Q: The target is a bacterial DUF427 domain-containing protein: MKAIWNGVVIAQSDDIVVVEGNHYFPESSLNRDYVTFSNHHTMSALKGQASYYSLLVNGEMNTDAAWYYPDPKPEAEEIKGRVAFWKGVKIEP

The starting binder is this nanobody: QLQLVESGGGLVQAGGSMRLSCAASRNVRLSTVGWHRQAPGKQRELVAKIFRGITSYADSVKGRFTISRDNTKNTVYLQMNSLKVEDTAVYYCAAMIPGSPIDYWGQGTQVTVSS

Where do they meet?

A: The nanobody's CDR3 lies across the target's Glu20 to Asn22, Ser44 to Lys47, and an aromatic cluster of Tyr52, Trp67 and Trp86. CDR1 reaches target Glu20, CDR2 reaches Glu75, and framework residues meet Ala45 and Leu46. Numbering is sequential along each chain, with no antibody scheme. Every structure and binding verdict here comes from computation, not measurement.

Q: The first step is I102L, where the binder's Ile102 rests against target Trp86. What happens?

A: The variant is a better predicted binder and becomes the working design. Leu102 keeps Trp86 and also reaches target Thr42, probably because moving the branch point outward suits the space between them.

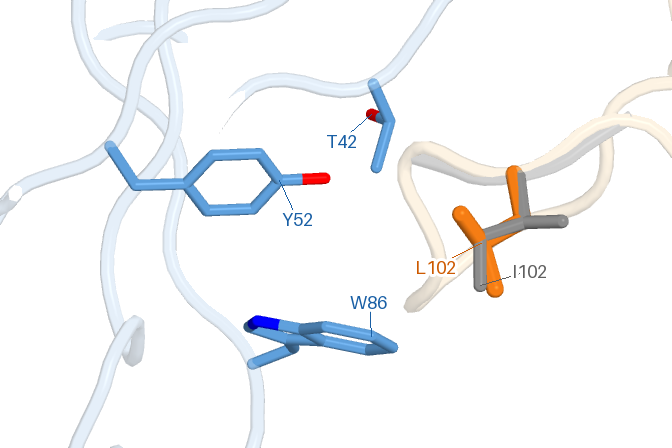
I102L, with the old side chain gray, the new one orange, and target Thr42, Tyr52 and Trp86 blue. Throughout, dashed lines are the polar contacts of just the one model drawn; the description keeps to bonds found in a majority of the models.

Q: Ser100 in CDR3 also touches target Trp86. How does S100P do?

A: It comes out far behind in the prediction. No reliable bound arrangement emerges, perhaps because proline restricts the loop's backbone and removes the serine hydroxyl.

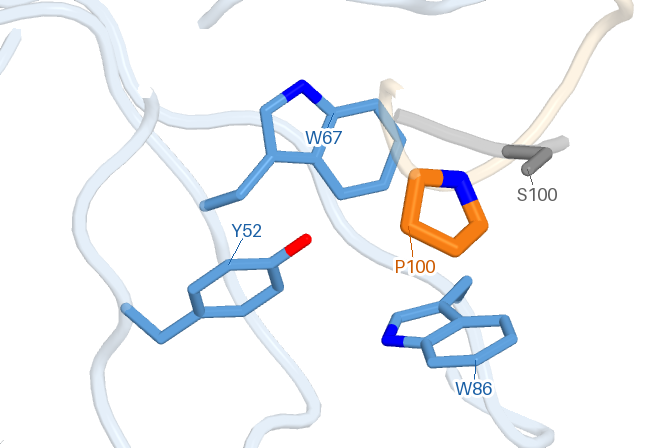
S100P beside target Tyr52, Trp67 and Trp86.

Q: The binder's Pro101 sits against target Tyr52, Trp67 and Trp86. What about P101M?

A: The modelled interface deteriorates sharply, and the nanobody's placement becomes uncertain. Proline's compact ring often stacks well on aromatic faces, a fit that flexible methionine may not reproduce.

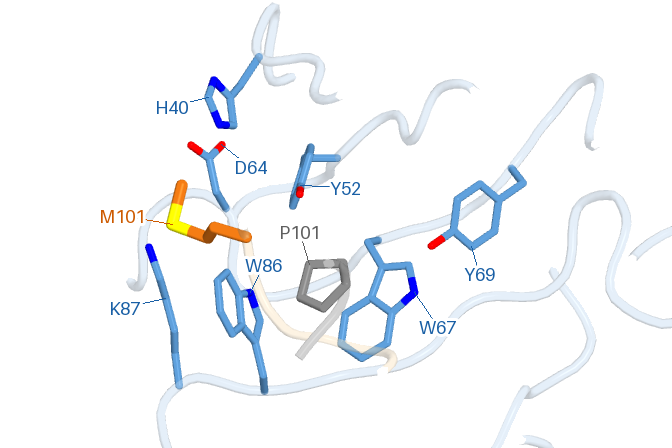
P101M laid onto the earlier pose, near target Tyr52, Trp67, Tyr69 and Trp86.

Q: And S31M in CDR1, where serine only grazes target Glu20?

A: That gives a poorer predicted binder. Met31 finds no lasting partner. The binder's His36 gains contact with target Leu46, but its Thr32 loses that contact and the hydrogen bond to Glu20, and its Lys49 loses a salt bridge to target Glu75. The larger side chain may shift how the nanobody sits.

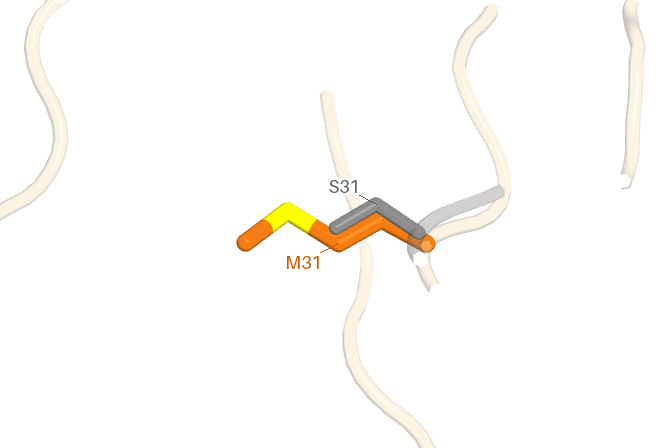
S31M, with the old binder laid onto the new pose and no target residue near enough to draw.

Q: S100W puts a large aromatic in place of the serine touching target Trp86. What follows?

A: By the model, it is much less likely to bind. There is no dependable pose to inspect, though the indole may be too bulky for this turn of CDR3.

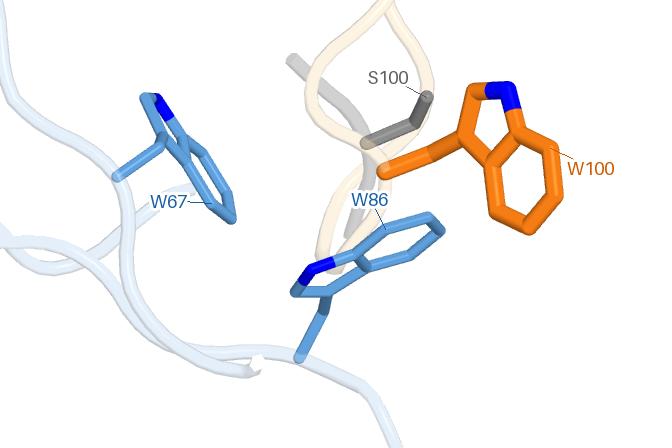
S100W with target Trp67 and Trp86.

Q: What if P101T sets threonine where proline meets the target's aromatic cluster?

A: It is expected to be a far weaker binder, and its position on the target is unresolved. Threonine is close to proline in size, which suggests that being small is not enough here.

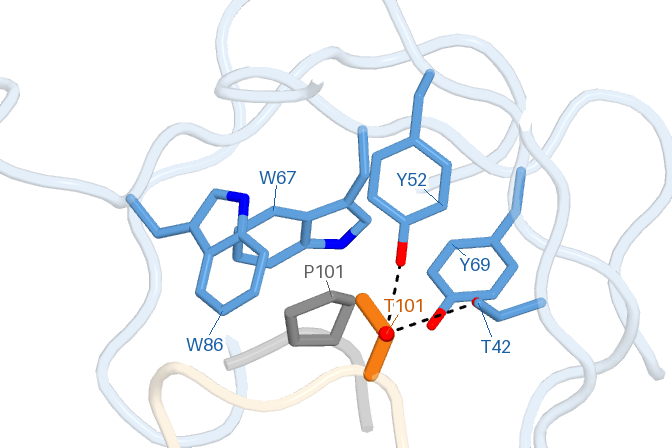
P101T among target Thr42, Tyr52, Trp67, Tyr69 and Trp86.

Q: The binder's Leu102 contacts target Thr42 and Trp86. How does L102E fare?

A: It falls behind in the prediction, with no trustworthy docking. A carboxylate is costly to take out of water, so it probably suits this largely nonpolar contact less than leucine does.

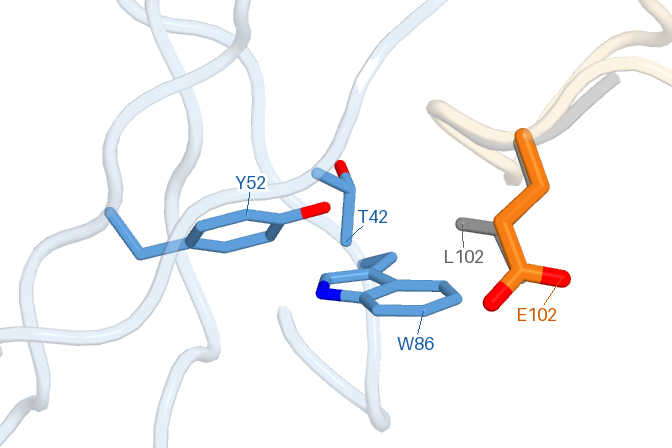
L102E near target Thr42, Tyr52 and Trp86.

Q: Lys49 in CDR2 lies along target Leu46 and Glu75, forming a salt bridge with the latter. What does K49N do?

A: It makes a much poorer predicted binder, without a settled pose. Asparagine is short and neutral, so it presumably supplies neither the charge for Glu75 nor the hydrocarbon stretch for Leu46.

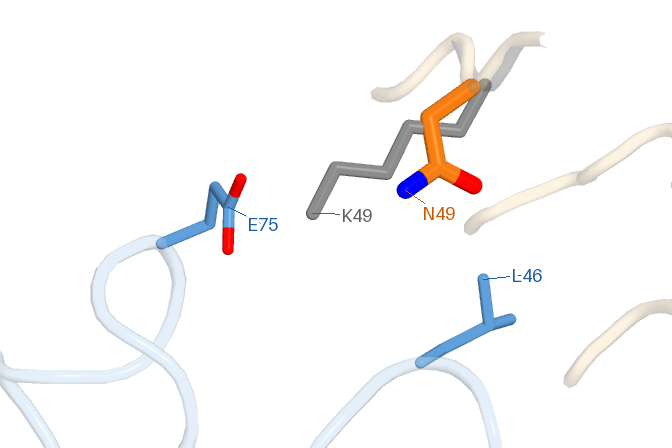
K49N superimposed on the earlier pose, with target Leu46 and Glu75.

Q: S100A removes the hydroxyl from the serine next to target Trp86. What is the result?

A: The modelled interface deteriorates greatly, leaving no clear binding mode. Since proline, tryptophan and alanine all do badly, the hydroxyl may help shape the loop, although the Trp86 contact alone doesn't explain this.

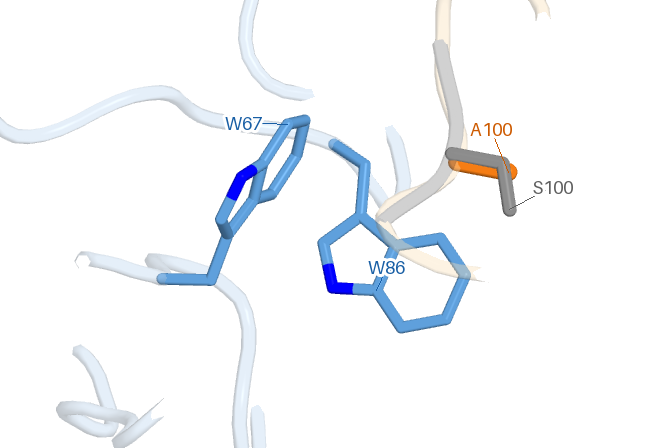
S100A alongside target Trp67 and Trp86.

Q: Then P101W offers an aromatic ring where proline touches the target's three. How does that go?

A: It comes out well behind in the prediction and cannot be placed with confidence. Tryptophan probably needs more room than the cluster offers, and it lacks proline's hold on the backbone.

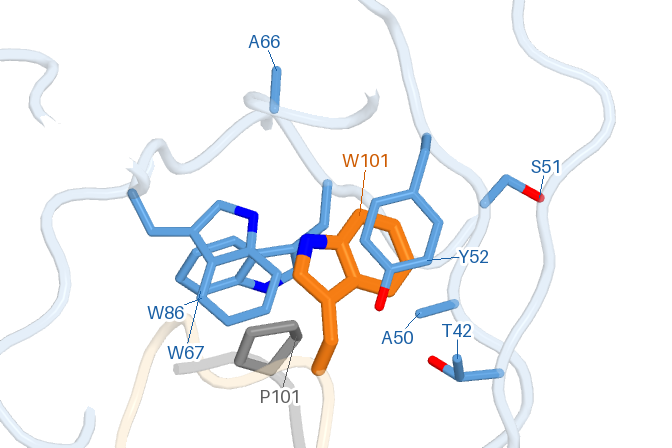
P101W laid onto the earlier pose, near target Thr42, Tyr52, Trp67 and Trp86.

Q: Another CDR3 proline, Pro98, leans on target Glu20 and Gly21. What about P98S?

A: The modelled interface improves, and this substitution joins I102L in the working design. Ser98 still touches Gly21, hydrogen bonds to its backbone, and makes a backbone-to-backbone bond with Glu20. The backbone of the binder's Ile97 also gains a bond to target Asn22. Replacing proline frees an amide NH and relaxes the chain, which likely lets it pair with this target segment.

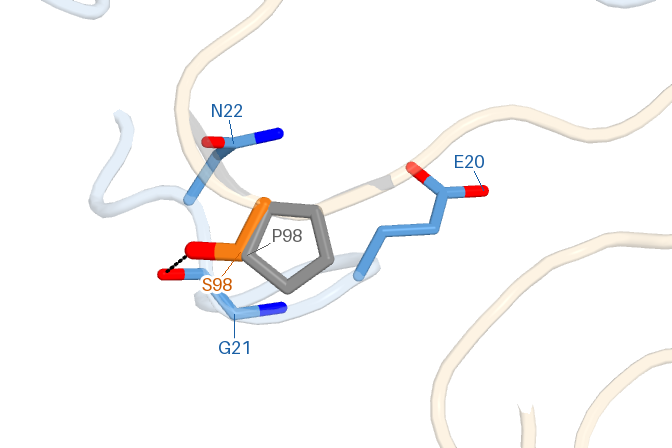
P98S with target Glu20, Gly21 and Asn22.

Q: Ala94, at the base of CDR3, scarcely reaches target Leu46. What does A94M bring?

A: It is expected to be a much stronger binder, so the working design takes it too. Met94 presses against target Leu46, and the nanobody's own framework Leu46 now meets that same residue. The longer nonpolar side chain seems to fill a gap around the target leucine. The binder's Lys49 loses its packing against Glu75 but keeps the salt bridge.

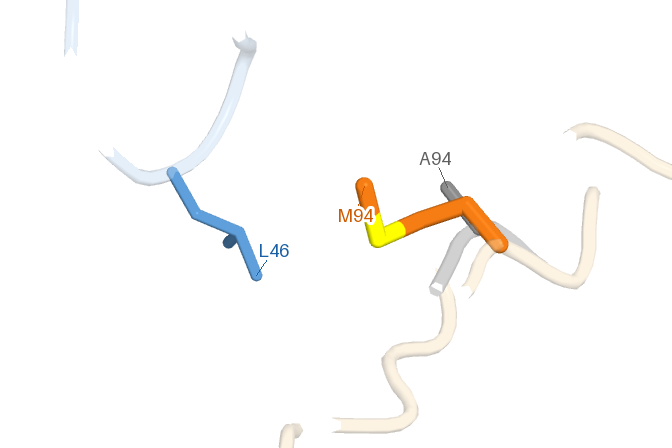
A94M next to target Leu46.

Q: The binder's Asp103 touches target Ser44 and hydrogen bonds to it and to the backbone of Ala45. How does D103E compare?

A: It is a far poorer predicted binder. Glu103 keeps both bonds and adds packing on Ala45, but elsewhere the binder's Thr32 leaves target Leu46, its Met96 leaves Ser44, and its Ile97 loses the bond to Asn22. Holding the same bonds with a longer side chain may displace the neighboring loops.

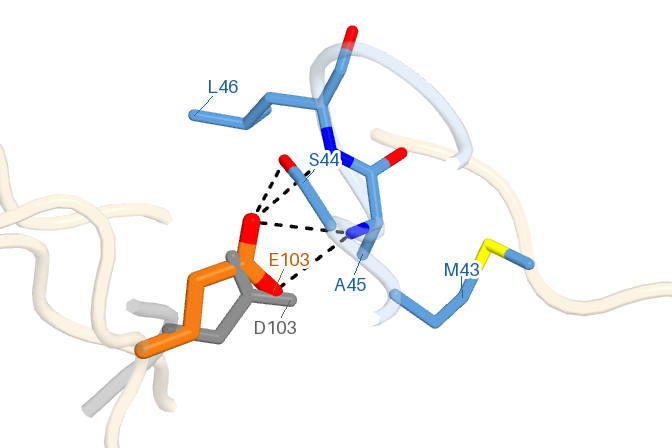
D103E beside target Met43, Ser44, Ala45 and Leu46.

Q: M94G removes the methionine side chain lying against target Leu46. What happens at this step?

A: Binding becomes much less likely, by the model. Gly94 hardly reaches the target leucine, the binder's Leu46 loses it too, and its Thr32 no longer packs against Glu20. New hydrogen bonds, from binder Lys49 to the target's Leu46 backbone and from the binder's Pro101 backbone to target Tyr69, don't compensate. This supports the idea that position 94 needs nonpolar bulk.

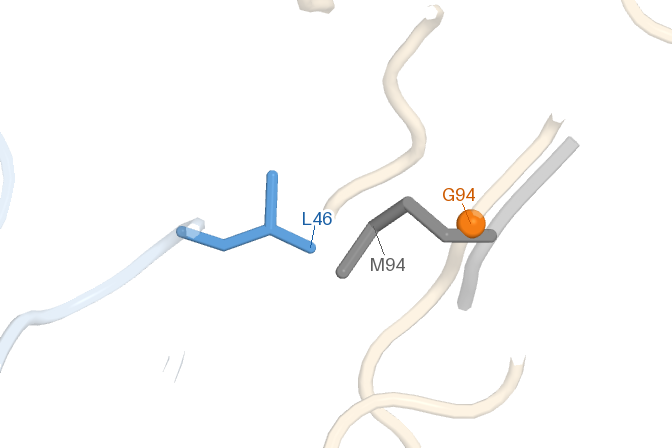
M94G next to target Leu46.

Q: And P101F, putting phenylalanine where proline meets target Tyr52, Trp67 and Trp86?

A: The prediction puts it far behind, with no convincing pose. Flexible, polar and aromatic replacements now give the same result, pointing to proline's ring shape, its rigidity, or both.

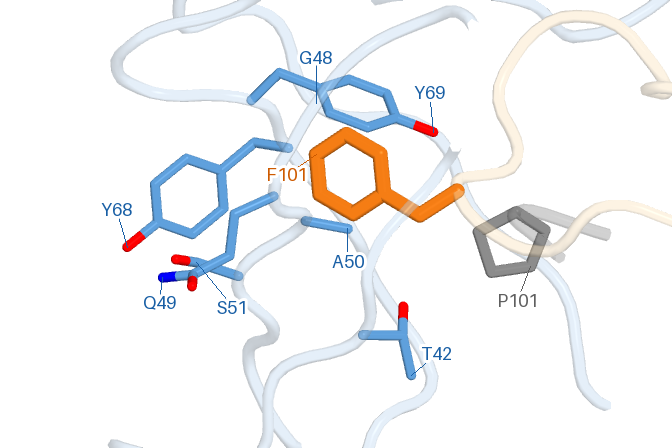
P101F superimposed on the earlier pose, near target Thr42, Gln49, Tyr68 and Tyr69.

Q: Thr32 in CDR1 hydrogen bonds to target Glu20 and touches both it and Leu46. What does T32Y do?

A: The modelled interface deteriorates markedly. Tyr32 keeps only the Leu46 contact, while the binder's His36, Leu46 and Met96 lose target Ala45, Leu46 and Glu20, respectively. The ring probably carries its hydroxyl too far out for Glu20 and crowds its neighbors.

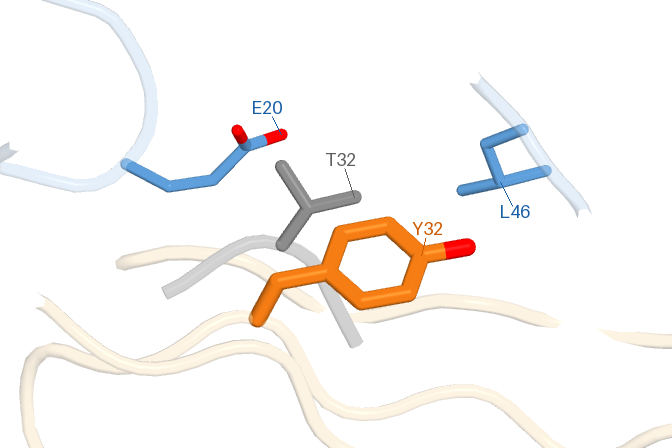
T32Y with target Glu20 and Leu46.

Q: What about D103I, replacing the aspartate bonded to target Ser44 and Ala45?

A: A much weaker binder is expected, and no firm pose is found. Isoleucine's side chain cannot accept hydrogen bonds, so it likely leaves the target's donors there unsatisfied.

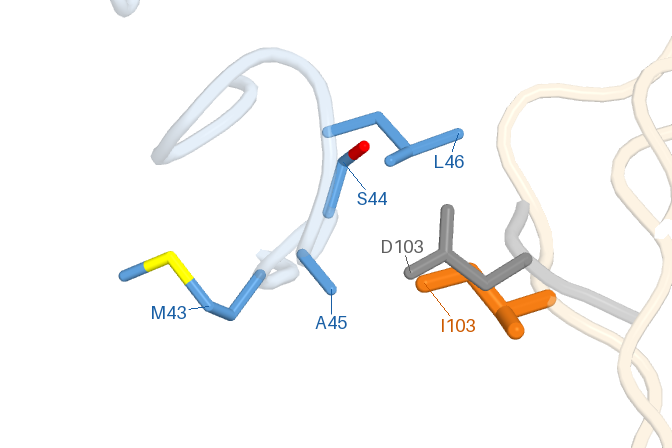
D103I beside target Met43, Ser44, Ala45 and Leu46.

Q: The binder's Ser98 bonds to the backbones of target Glu20 and Gly21. How does S98K turn out?

A: It is about level in the prediction, and the working design keeps serine. Lys98 loses the hydrogen bond to Gly21 but still touches it and retains the backbone pairing with Glu20. The main chain therefore seems to matter more here than the side chain.

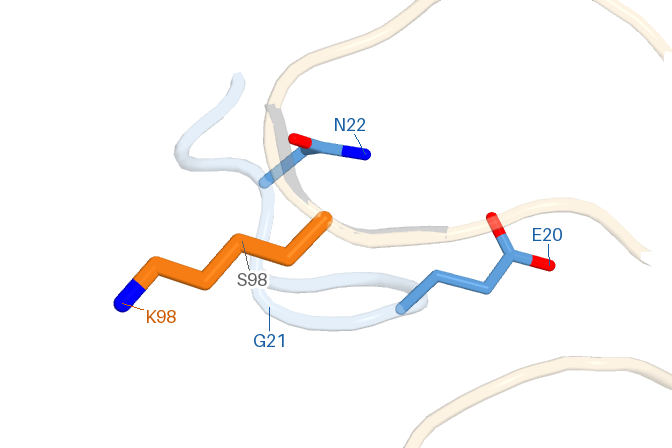
S98K with target Glu20, Gly21 and Asn22.

Q: Which design is best overall?

A: The one carrying I102L, P98S and A94M is a far better predicted binder than the start, with a confidently modelled interface. Its sequence is: QLQLVESGGGLVQAGGSMRLSCAASRNVRLSTVGWHRQAPGKQRELVAKIFRGITSYADSVKGRFTISRDNTKNTVYLQMNSLKVEDTAVYYCMAMISGSPLDYWGQGTQVTVSS

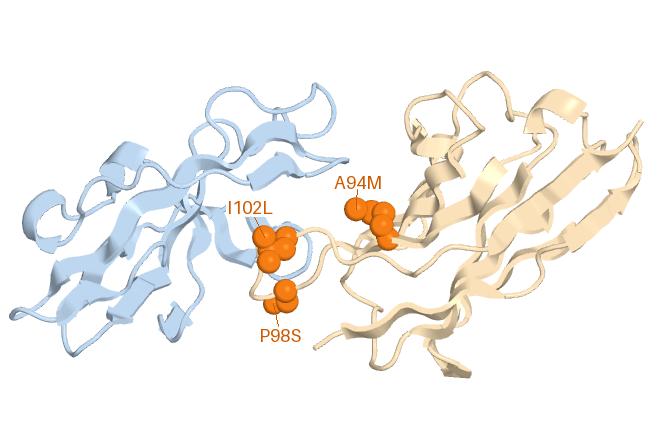
The whole final complex, with the target pale blue, the binder pale orange, and Met94, Ser98 and Leu102 as orange spheres.

Q: So what does this target want from a binder?

A: The predictions favor a nonpolar enclosure for target Leu46, built from the binder's Met94, Met96 and framework Leu46. At the target's aromatic cluster they favor proline at binder position 101, flanked by serine at 100 and leucine at 102. Along target Glu20 to Asn22 they favor backbone hydrogen bonds from binder residues 97 to 99, with either serine or lysine serving at 98.

The favored polar side chains have a particular reach: the binder's short Thr32 for target Glu20, its long, positive Lys49 for Glu75, and its Asp103 for Ser44 and the Ala45 backbone, where even glutamate does badly. The predictions argue against replacing the binder's Ser100 or Pro101, adding bulk at 31 or 32, putting a negative charge at 102, or leaving 94 small.